# Editing a minibinder against 3-deoxy-manno-octulosonate cytidylyltransferase

The surface this binder covers is a stretch of loop flanked by helices, mixing nonpolar and charged side chains. It belongs to 3-deoxy-manno-octulosonate cytidylyltransferase from Planctomycetota, and the 66-residue binder meets it with an N-terminal loop and two helices. All structures and binding outcomes here are computed predictions, not measurements.

Target sequence: MDQSAKGGRTMAVIAVIPARYASTRFPAKPLAADTGKPLIQHTWEQVRRAQRVDRVIVATDDDRIADAVASFGAEARLTRADHPNGTCRVAEVAGGMGLADDDLVLNVQGDEPELDPAVLDRLVARMERCGRSSVDTRGSCRSARPDALARSREAGVPGGDPGMNTPDPRVGQPLPPCDIGTLACPFPADSPAEGPGSPKDPNCVKVVLDAAGRALYFSRSLLPYPRGDRGAVLDPSRWLLHLGVYAFRPAVLAAITSSAAESPLAKAEALEQLAWLESGRTLAVEVVPPQPPGIDTPEDYAAFVARVRGGSAVLNTG

Starting binder: GPPPTKITEEFIEDWIAERKAERAKKRAENAAKGLTPLERRLAEEEVEEDEEEDERGARTFEAILQ

Predicted starting complex, target first:
């Protein structure tokens, strides 16, 4: 229970939805409106329903998208055209807003018309529990040496290198902070064992977690490998599907988007979050119930249009 | 503000033409590279998969139109 007054100074949560016009497989996808509304409007409506999101901004380099967004009463920001990815586009918007250090920036893809708003609230709550990383946000874990700096400053330069730190009993149990938050869900139990939509699908990103629910690795490969089943997927729900929604503190977002450092793993997997892991950032992962797919292919879009025209409710989260 | 975009017969015709041109461009680019035999086979399989996906996409867009 938040004990502060609701009207007191609280953490602001800003959701930014990056959207581009260009796509070779589905040109103008954010503007596709065979349901009677543009796809980007469906996504924006879901995001604004999240109880913990204070403001929703569509970030785009294209005037047509910005104009459509304004026409349904939503906030749009024009951004540079030359961003290499949506995270950098989100960082441009956040950088111009004068956010406080403890505010949150959510990156939500523009092609999520059936996104369950409750998962955004879960992600915000996870970030509140994790607290903030230290000012040295390069991702070094400091839990093994909580007071070593204080002792070394006081003691001068003792002769021996201690190798391992002298224990400090006062700091034995803090939970480590997280730098970045994201979401995952189990694959549905009725997922195929192979092919599209399976844990073996390279378009479905798998994540494995440590005991504290932080990401150890993301991969397009089957991860973990089921050695006891000779590589077979017998129960798809044993794998976690990464959901490409992120939460950042403003300083972390600025730091991860300001470097041109090479990341061999991010290049090999074509997964930008591996660059953050390689640089030592911690990624907290909130595990949520299985989620409806986003809209990537014409088939995804057709299925979405059919669900809306058939009178089936958009996924009801209320 | 700009109007929403709906899938029309003209959209589908333009999309099919663009997809065909893109596949031809990929094949030309692959032919210009110094690919090993394995790399060449994988590159052509990718274009063949794209062709199958584009054919399904066209039928799918046509279903939305109706």
């Amino acid at each position: 229970m938040d004990q502060s007054a609701k009207g007191g100074r609280t953490m602001a949560v800003i959701a930014v939805i990056p959207a581009r016009y260009a796509s070779t497989r589905f040109p103008a996808k954010p503007l596709a409106a065979d349901t009677g509304k543009p796809l980007i409007q469906h996504t924006w409506e879901q995001v604004r329903r999240a109880q913990r999101v204070d403001r929703v901004i569509v970030a785009t380099d294209d005037d047509r998208i910005a104009d459509a967004v304004a026409s349904f009463g939503a906030e749009a920001r024009l951004t540079r055209a030359d961003h290499p990815n949506g995270t950098c586009r989100v960082a441009e918007v956040a950088g111009g807003m004068g956010l406080a250090d403890d505010d949150l920036v959510l990156n939500v893809q523009g092609d999520e018309p059936e996104l369950d708003p409750a998962v955004l609230d879960r992600l915000v709550a996870r970030m509140e529990r994790c607290g903030r990383s230290s000012v040295d946000t390069r991702g070094s874990c400091r839990s093994a040496r909580p007071d070593a700096l204080a002792r070394s400053r006081e003691a001068g330069v003792p002769g021996g290198d201690p190798g391992m730190n002298t224990p400090d009993p006062r700091v034995g149990q803090p939970l480590p902070p997280c730098d970045i938050g994201t979401l995952a869900c189990p694959f549905p139990a009725d997922s195929p064992a192979e092919g599209p939509g399976s844990p073996k699908d390279p378009n479905c990103v798998k994540v494995v977690l440590d005991a504290a629910g932080r990401a150890l690795y993301f991969s397009r490969s089957l991860l973990p490998y089921p050695r006891g089943d000779r590589g077979a997927v017998l129960d798809p729900s044993r794998w976690l599907l990464h959901l490409g929604v992120y939460a950042f503190r403003p300083a972390v977002l600025a730091a991860i988007t300001s470097s041109a450092a090479e990341s061999p793993l991010a290049k090999a997997e074509a997964l930008e979050q591996l660059a953050w892991l390689e640089s030592g950032r911690t990624l907290a992962v909130e595990v949520v119930p299985p989620q409806p797919p986003g809209i990537d292919t014409p088939e995804d879009y057709a299925a979405f249009v059919a669900r809306v025209r058939g009178g089936s409710a958009v996924l009801n989260t209320g | 503000g700009p109007p929403p975009t709906k899938i029309t017969e003209e959209f589908i015709e333009d999309w099919i033409a663009e997809r065909k041109a893109e596949r031809a461009k990929k094949r030309a680019e692959n032919a210009a590279k110094g690919l090993t035999p394995l790399e060449r086979r994988l590159a052509e399989e990718e274009v063949e998969e794209d062709e199958e996906e584009d054919e399904r996409g066209a039928r799918t867009f046509e279903a939305i139109l109706q």

Each design is made from, and compared with, the parent sequence, meaning the best so far. Edits always name binder residues.

## W15E

Problem: What happens when glutamate replaces Trp15 in the first helix?

Solution: The design is expected to be a far weaker binder. Tryptophan lies against target Pro27 and hydrogen-bonds to the backbone of target Arg25. Glutamate has neither the ring nor its donor, which may explain why the design cannot be reliably placed.

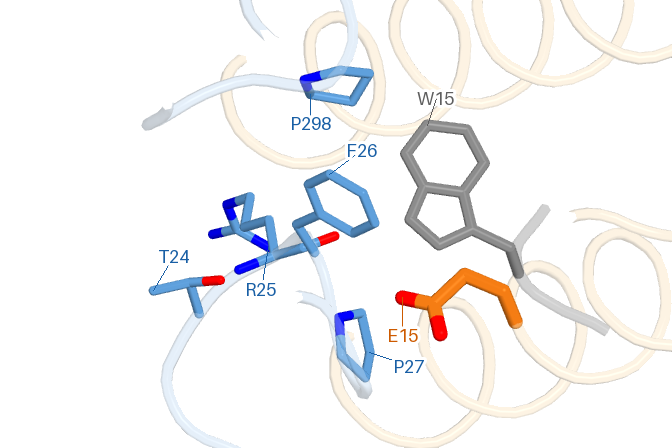
W15E near target Arg25 and Pro27, with the old side chain gray, the new one orange and target residues blue. In every panel, a dashed line is a polar contact in that particular model; some don't hold up in repeat predictions, and the text doesn't count them.

## P4V

Problem: How does valine compare with Pro4 in the binder's loop?

Solution: A stronger binder is expected, and this becomes the parent sequence. Both residues touch target Ala33 and Pro38, but binder Thr5 gains a hydrogen bond to the backbone of target Leu31, while binder Arg19 stops resting on target Arg25. Removing proline's constraint may let the loop settle better.

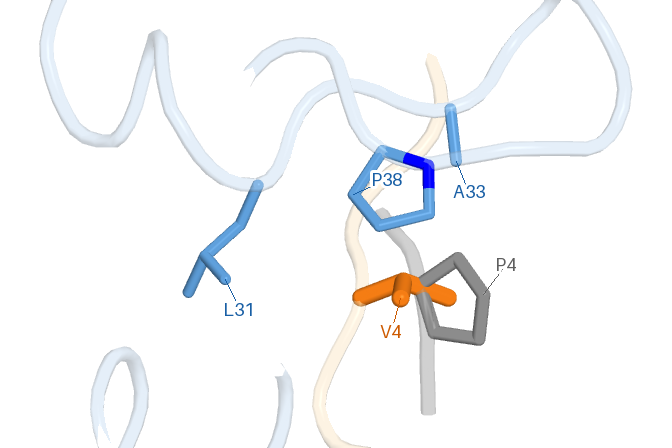
P4V beside target Leu31, Ala33 and Pro38.

## F61N

Problem: What does asparagine do in place of Phe61, in the second helix?

Solution: It is expected to make a far weaker binder, with no dependable placement. Phenylalanine nestles against target Phe26 and Pro298, a nonpolar patch that a small polar amide probably covers poorly.

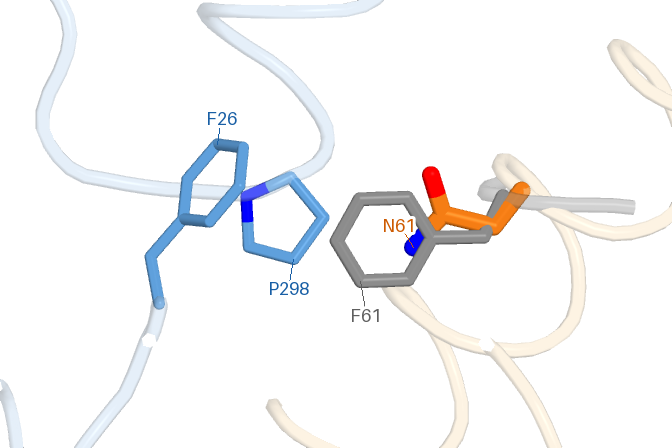
F61N laid onto the earlier design's pose, with target Phe26 and Pro298.

## R56K

Problem: Does exchanging Arg56 for lysine in the second helix matter?

Solution: Expected binding is about the same, and arginine stays. Lysine keeps the positive charge and turns a glancing contact with target Glu299 into a fuller one, without evident benefit.

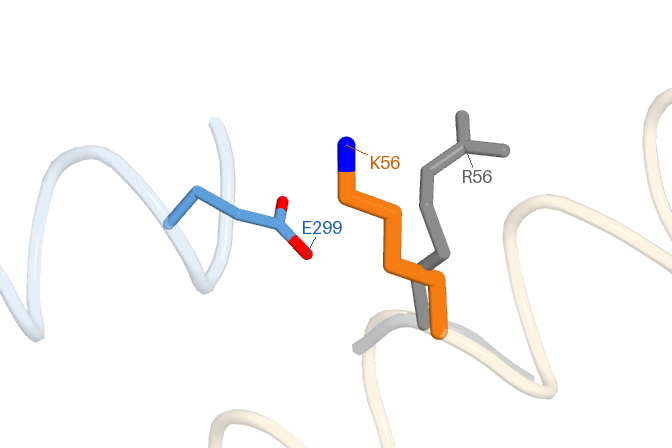
R56K next to target Glu299.

## K6F and I7H

Problem: What if the loop's Lys6 and Ile7 become phenylalanine and histidine?

Solution: We expect a far weaker binder. Lys6 lies against target Ala33 and Asp34. Ile7 touches target Asp34 and Tyr301, and its backbone hydrogen-bonds to Asp34. The new rings may fit poorly here, but the design's position is uncertain and neither edit is isolated.

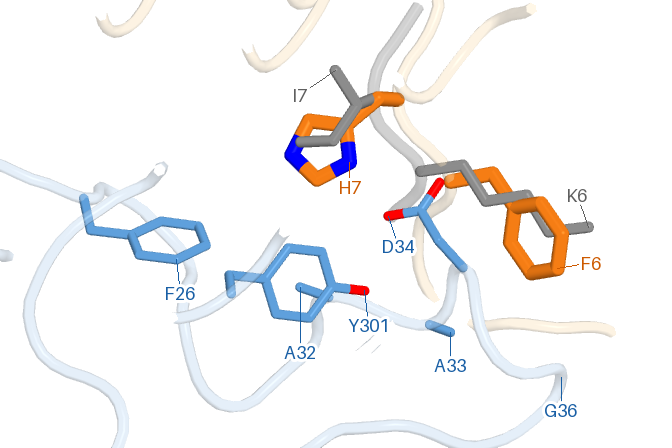
K6F and I7H among target Ala33, Asp34 and Tyr301.

## I7H and F61I

Problem: How does histidine at position 7 fare alongside isoleucine at 61?

Solution: This pair is also expected to give a far weaker binder, again without a trustworthy placement. Histidine may disturb the contact with target Asp34 and Tyr301, while isoleucine lacks the ring that meets target Phe26 and Pro298. Either or both could be responsible.

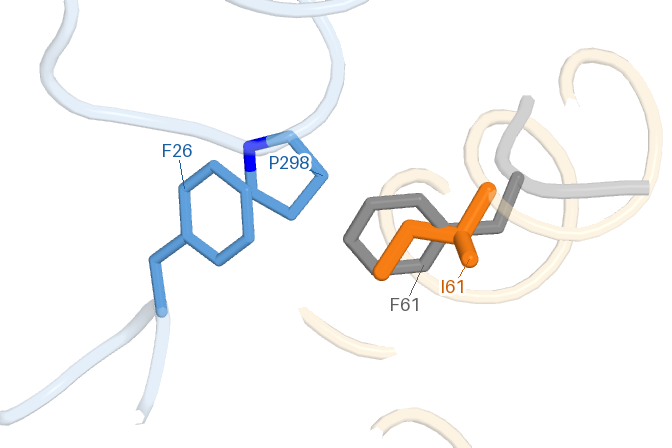
F61I with target Phe26 and Pro298.

## P3S

Problem: What follows from changing the loop's Pro3 to serine?

Solution: Predicted binding hardly moves, so proline remains. Proline touches Arg64, Asp67 and Ala68 on a target helix, whereas serine reaches only Arg64. Binder Thr5 also loses its added hydrogen bond, suggesting that this bond alone does not explain P4V.

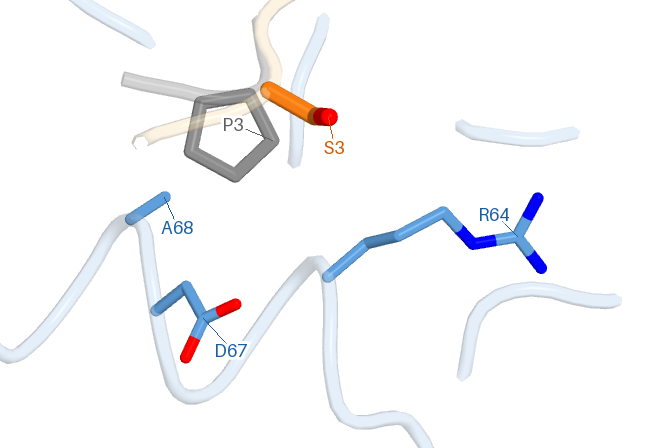
P3S facing target Arg64, Asp67 and Ala68.

## E39Q

Problem: What comes of neutralizing Glu39 in the second helix with glutamine?

Solution: The design is expected to be a comparable binder and is set aside. Neither side chain keeps up a contact with the target.

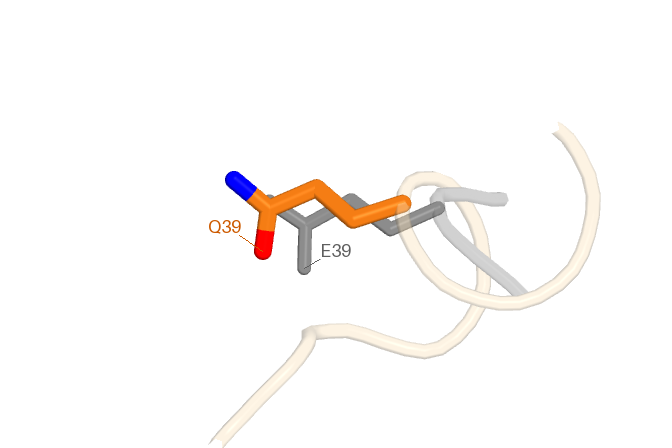
E39Q, with no target residue close enough to draw.

## T5V and E18M

Problem: What if the loop's Thr5 becomes valine and the first helix's Glu18 becomes methionine?

Solution: The result is expected to be a stronger binder, and both edits enter the parent sequence. Val5 keeps the backbone hydrogen bonds to target Leu31 and Ala33, trading threonine's extra bond for nonpolar contact with Leu31. Met18 rests on target Pro27, which glutamate only grazes, and binder Glu22 now meets target Thr24. Better nonpolar coverage plausibly helps, though the credit cannot be divided.

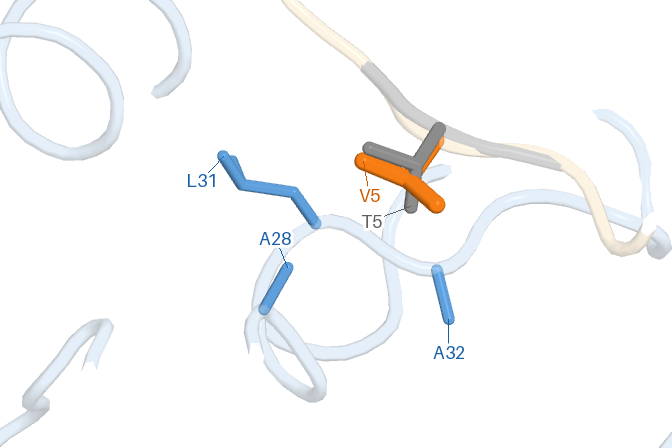
T5V beside target Ala28, Leu31 and Ala32.

## D50T

Problem: How does threonine serve in place of Asp50, in the second helix?

Solution: Expected strength is essentially unchanged, and aspartate stays. Although Asp50 forms a salt bridge with target Arg25 in the starting binder, neither residue holds a consistent contact in this comparison.

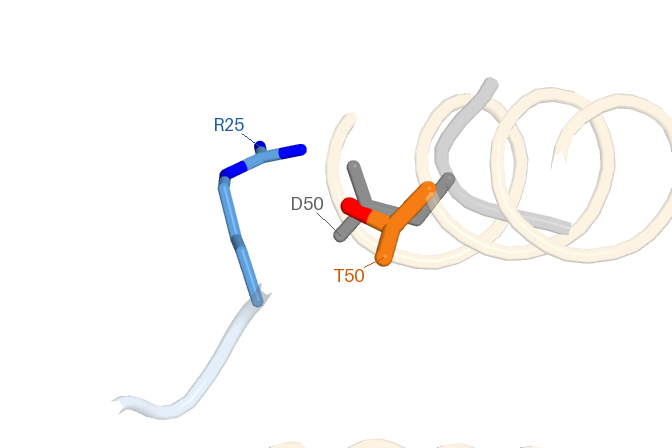
D50T near target Arg25.

## T60A

Problem: What happens when Thr60 in the second helix becomes alanine?

Solution: A far stronger binder is expected, and it becomes the parent sequence. Alanine, like threonine, touches target Pro298 and Glu299. Binder Arg56 gains a salt bridge to Glu299, and binder Ile64 reaches target Val305 while its backbone hydrogen-bonds to target Arg309. Binder Phe11 loses contact with target Phe26. Small, helix-favoring alanine probably lets this helix seat more closely.

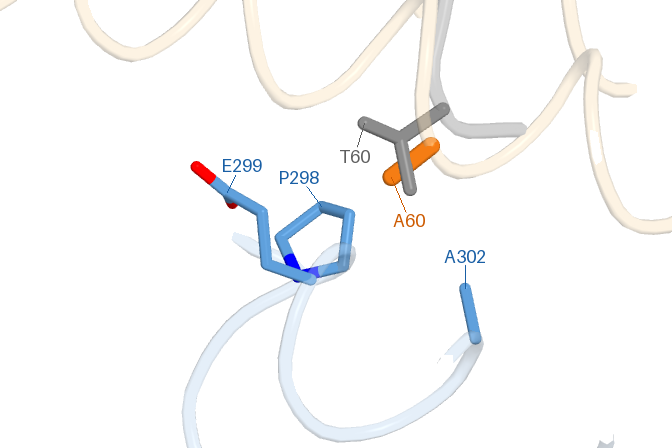
T60A against target Pro298, Glu299 and Ala302.

## V5I

Problem: Does enlarging the loop's Val5 to isoleucine change anything?

Solution: The design is expected to bind about equally well, so valine stays. Isoleucine preserves the backbone bonds and extends the contact from target Leu31 to Ala28 and Ala32, while binder Lys6 touches target Asp34. These additions bring no clear predicted gain.

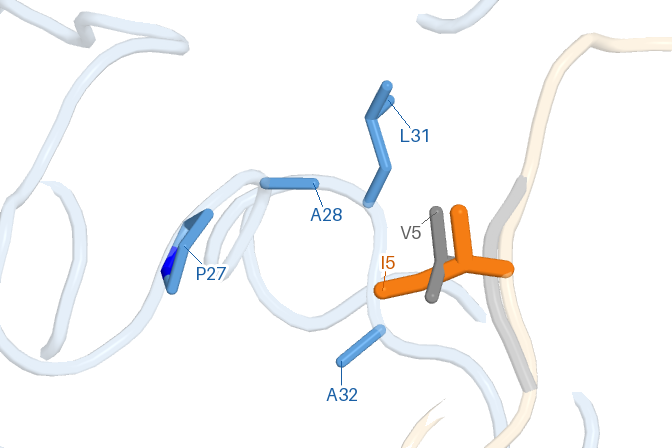
V5I among target Ala28, Leu31 and Ala32.

## R19E

Problem: What does reversing the charge of Arg19, in the first helix, do?

Solution: Glutamate is expected to make a weaker binder, so arginine stays. Despite sitting near the like charge of target Arg25, arginine lies against target Thr24 and hydrogen-bonds to its backbone. Glutamate exchanges these contacts for a salt bridge with Arg25, apparently a poor trade.

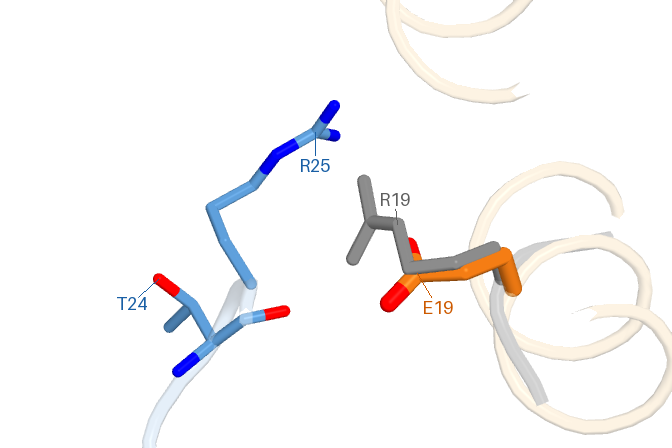
R19E with target Thr24 and Arg25.

## K26Q

Problem: How does glutamine compare with the binder's Lys26, in the first helix?

Solution: Predicted binding stays level, and the edit is dropped. Neither residue engages the target consistently.

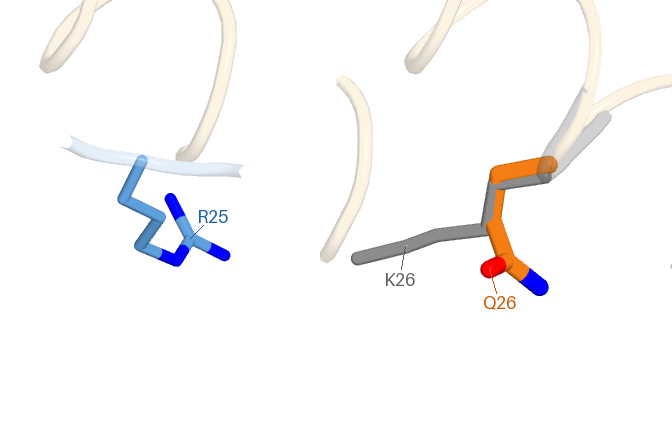
K26Q with target Arg25.

## I7K and G57D

Problem: What if lysine replaces the loop's Ile7 and aspartate replaces the second helix's Gly57?

Solution: The design is expected to be a far weaker binder. Lys7 still touches target Asp34 but loses the backbone bond to it and the contact with target Tyr301. Asp57 presses on target Pro298, which glycine only brushes. The binder's loop also shifts, with Val5 taking over target Ala33 and Pro38 from Val4. Lost nonpolar contact, crowding or both may be responsible.

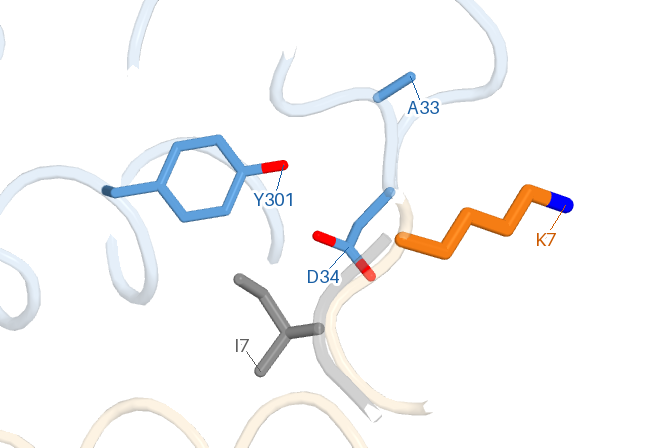
I7K near target Ala33, Asp34 and Tyr301.

## P4V, T5V, E18M and T60A together

The best design carries these four edits and is expected to be a far stronger binder than the start.

Final sequence: GPPVVKITEEFIEDWIAMRKAERAKKRAENAAKGLTPLERRLAEEEVEEDEEEDERGARAFEAILQ

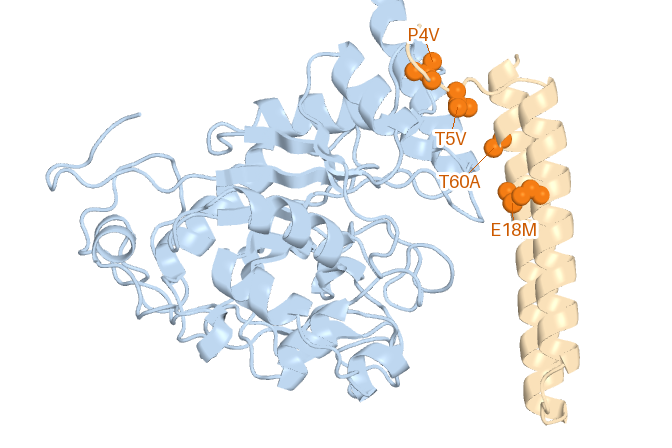
The final complex, with the target pale blue, the binder pale orange and side chains that differ from the start as orange spheres.

What does this target want from a binder? In the binder's loop, the predictions favor valine at 4, valine or isoleucine at 5 with its backbone bonded to target Leu31 and Ala33, and Ile7 against target Tyr301. In the first helix, they favor Trp15 over target Pro27, possibly helped by Met18, and Arg19 reaching target Thr24. In the second, they favor a small alanine at 60 and an aromatic Phe61 around target Pro298.

They argue against replacing Trp15 or Phe61 with small polar side chains, and against giving up Arg19 for a salt bridge. Polar or charged residues at 7 and aspartate at 57 also look unfavorable, although that evidence comes only from paired edits.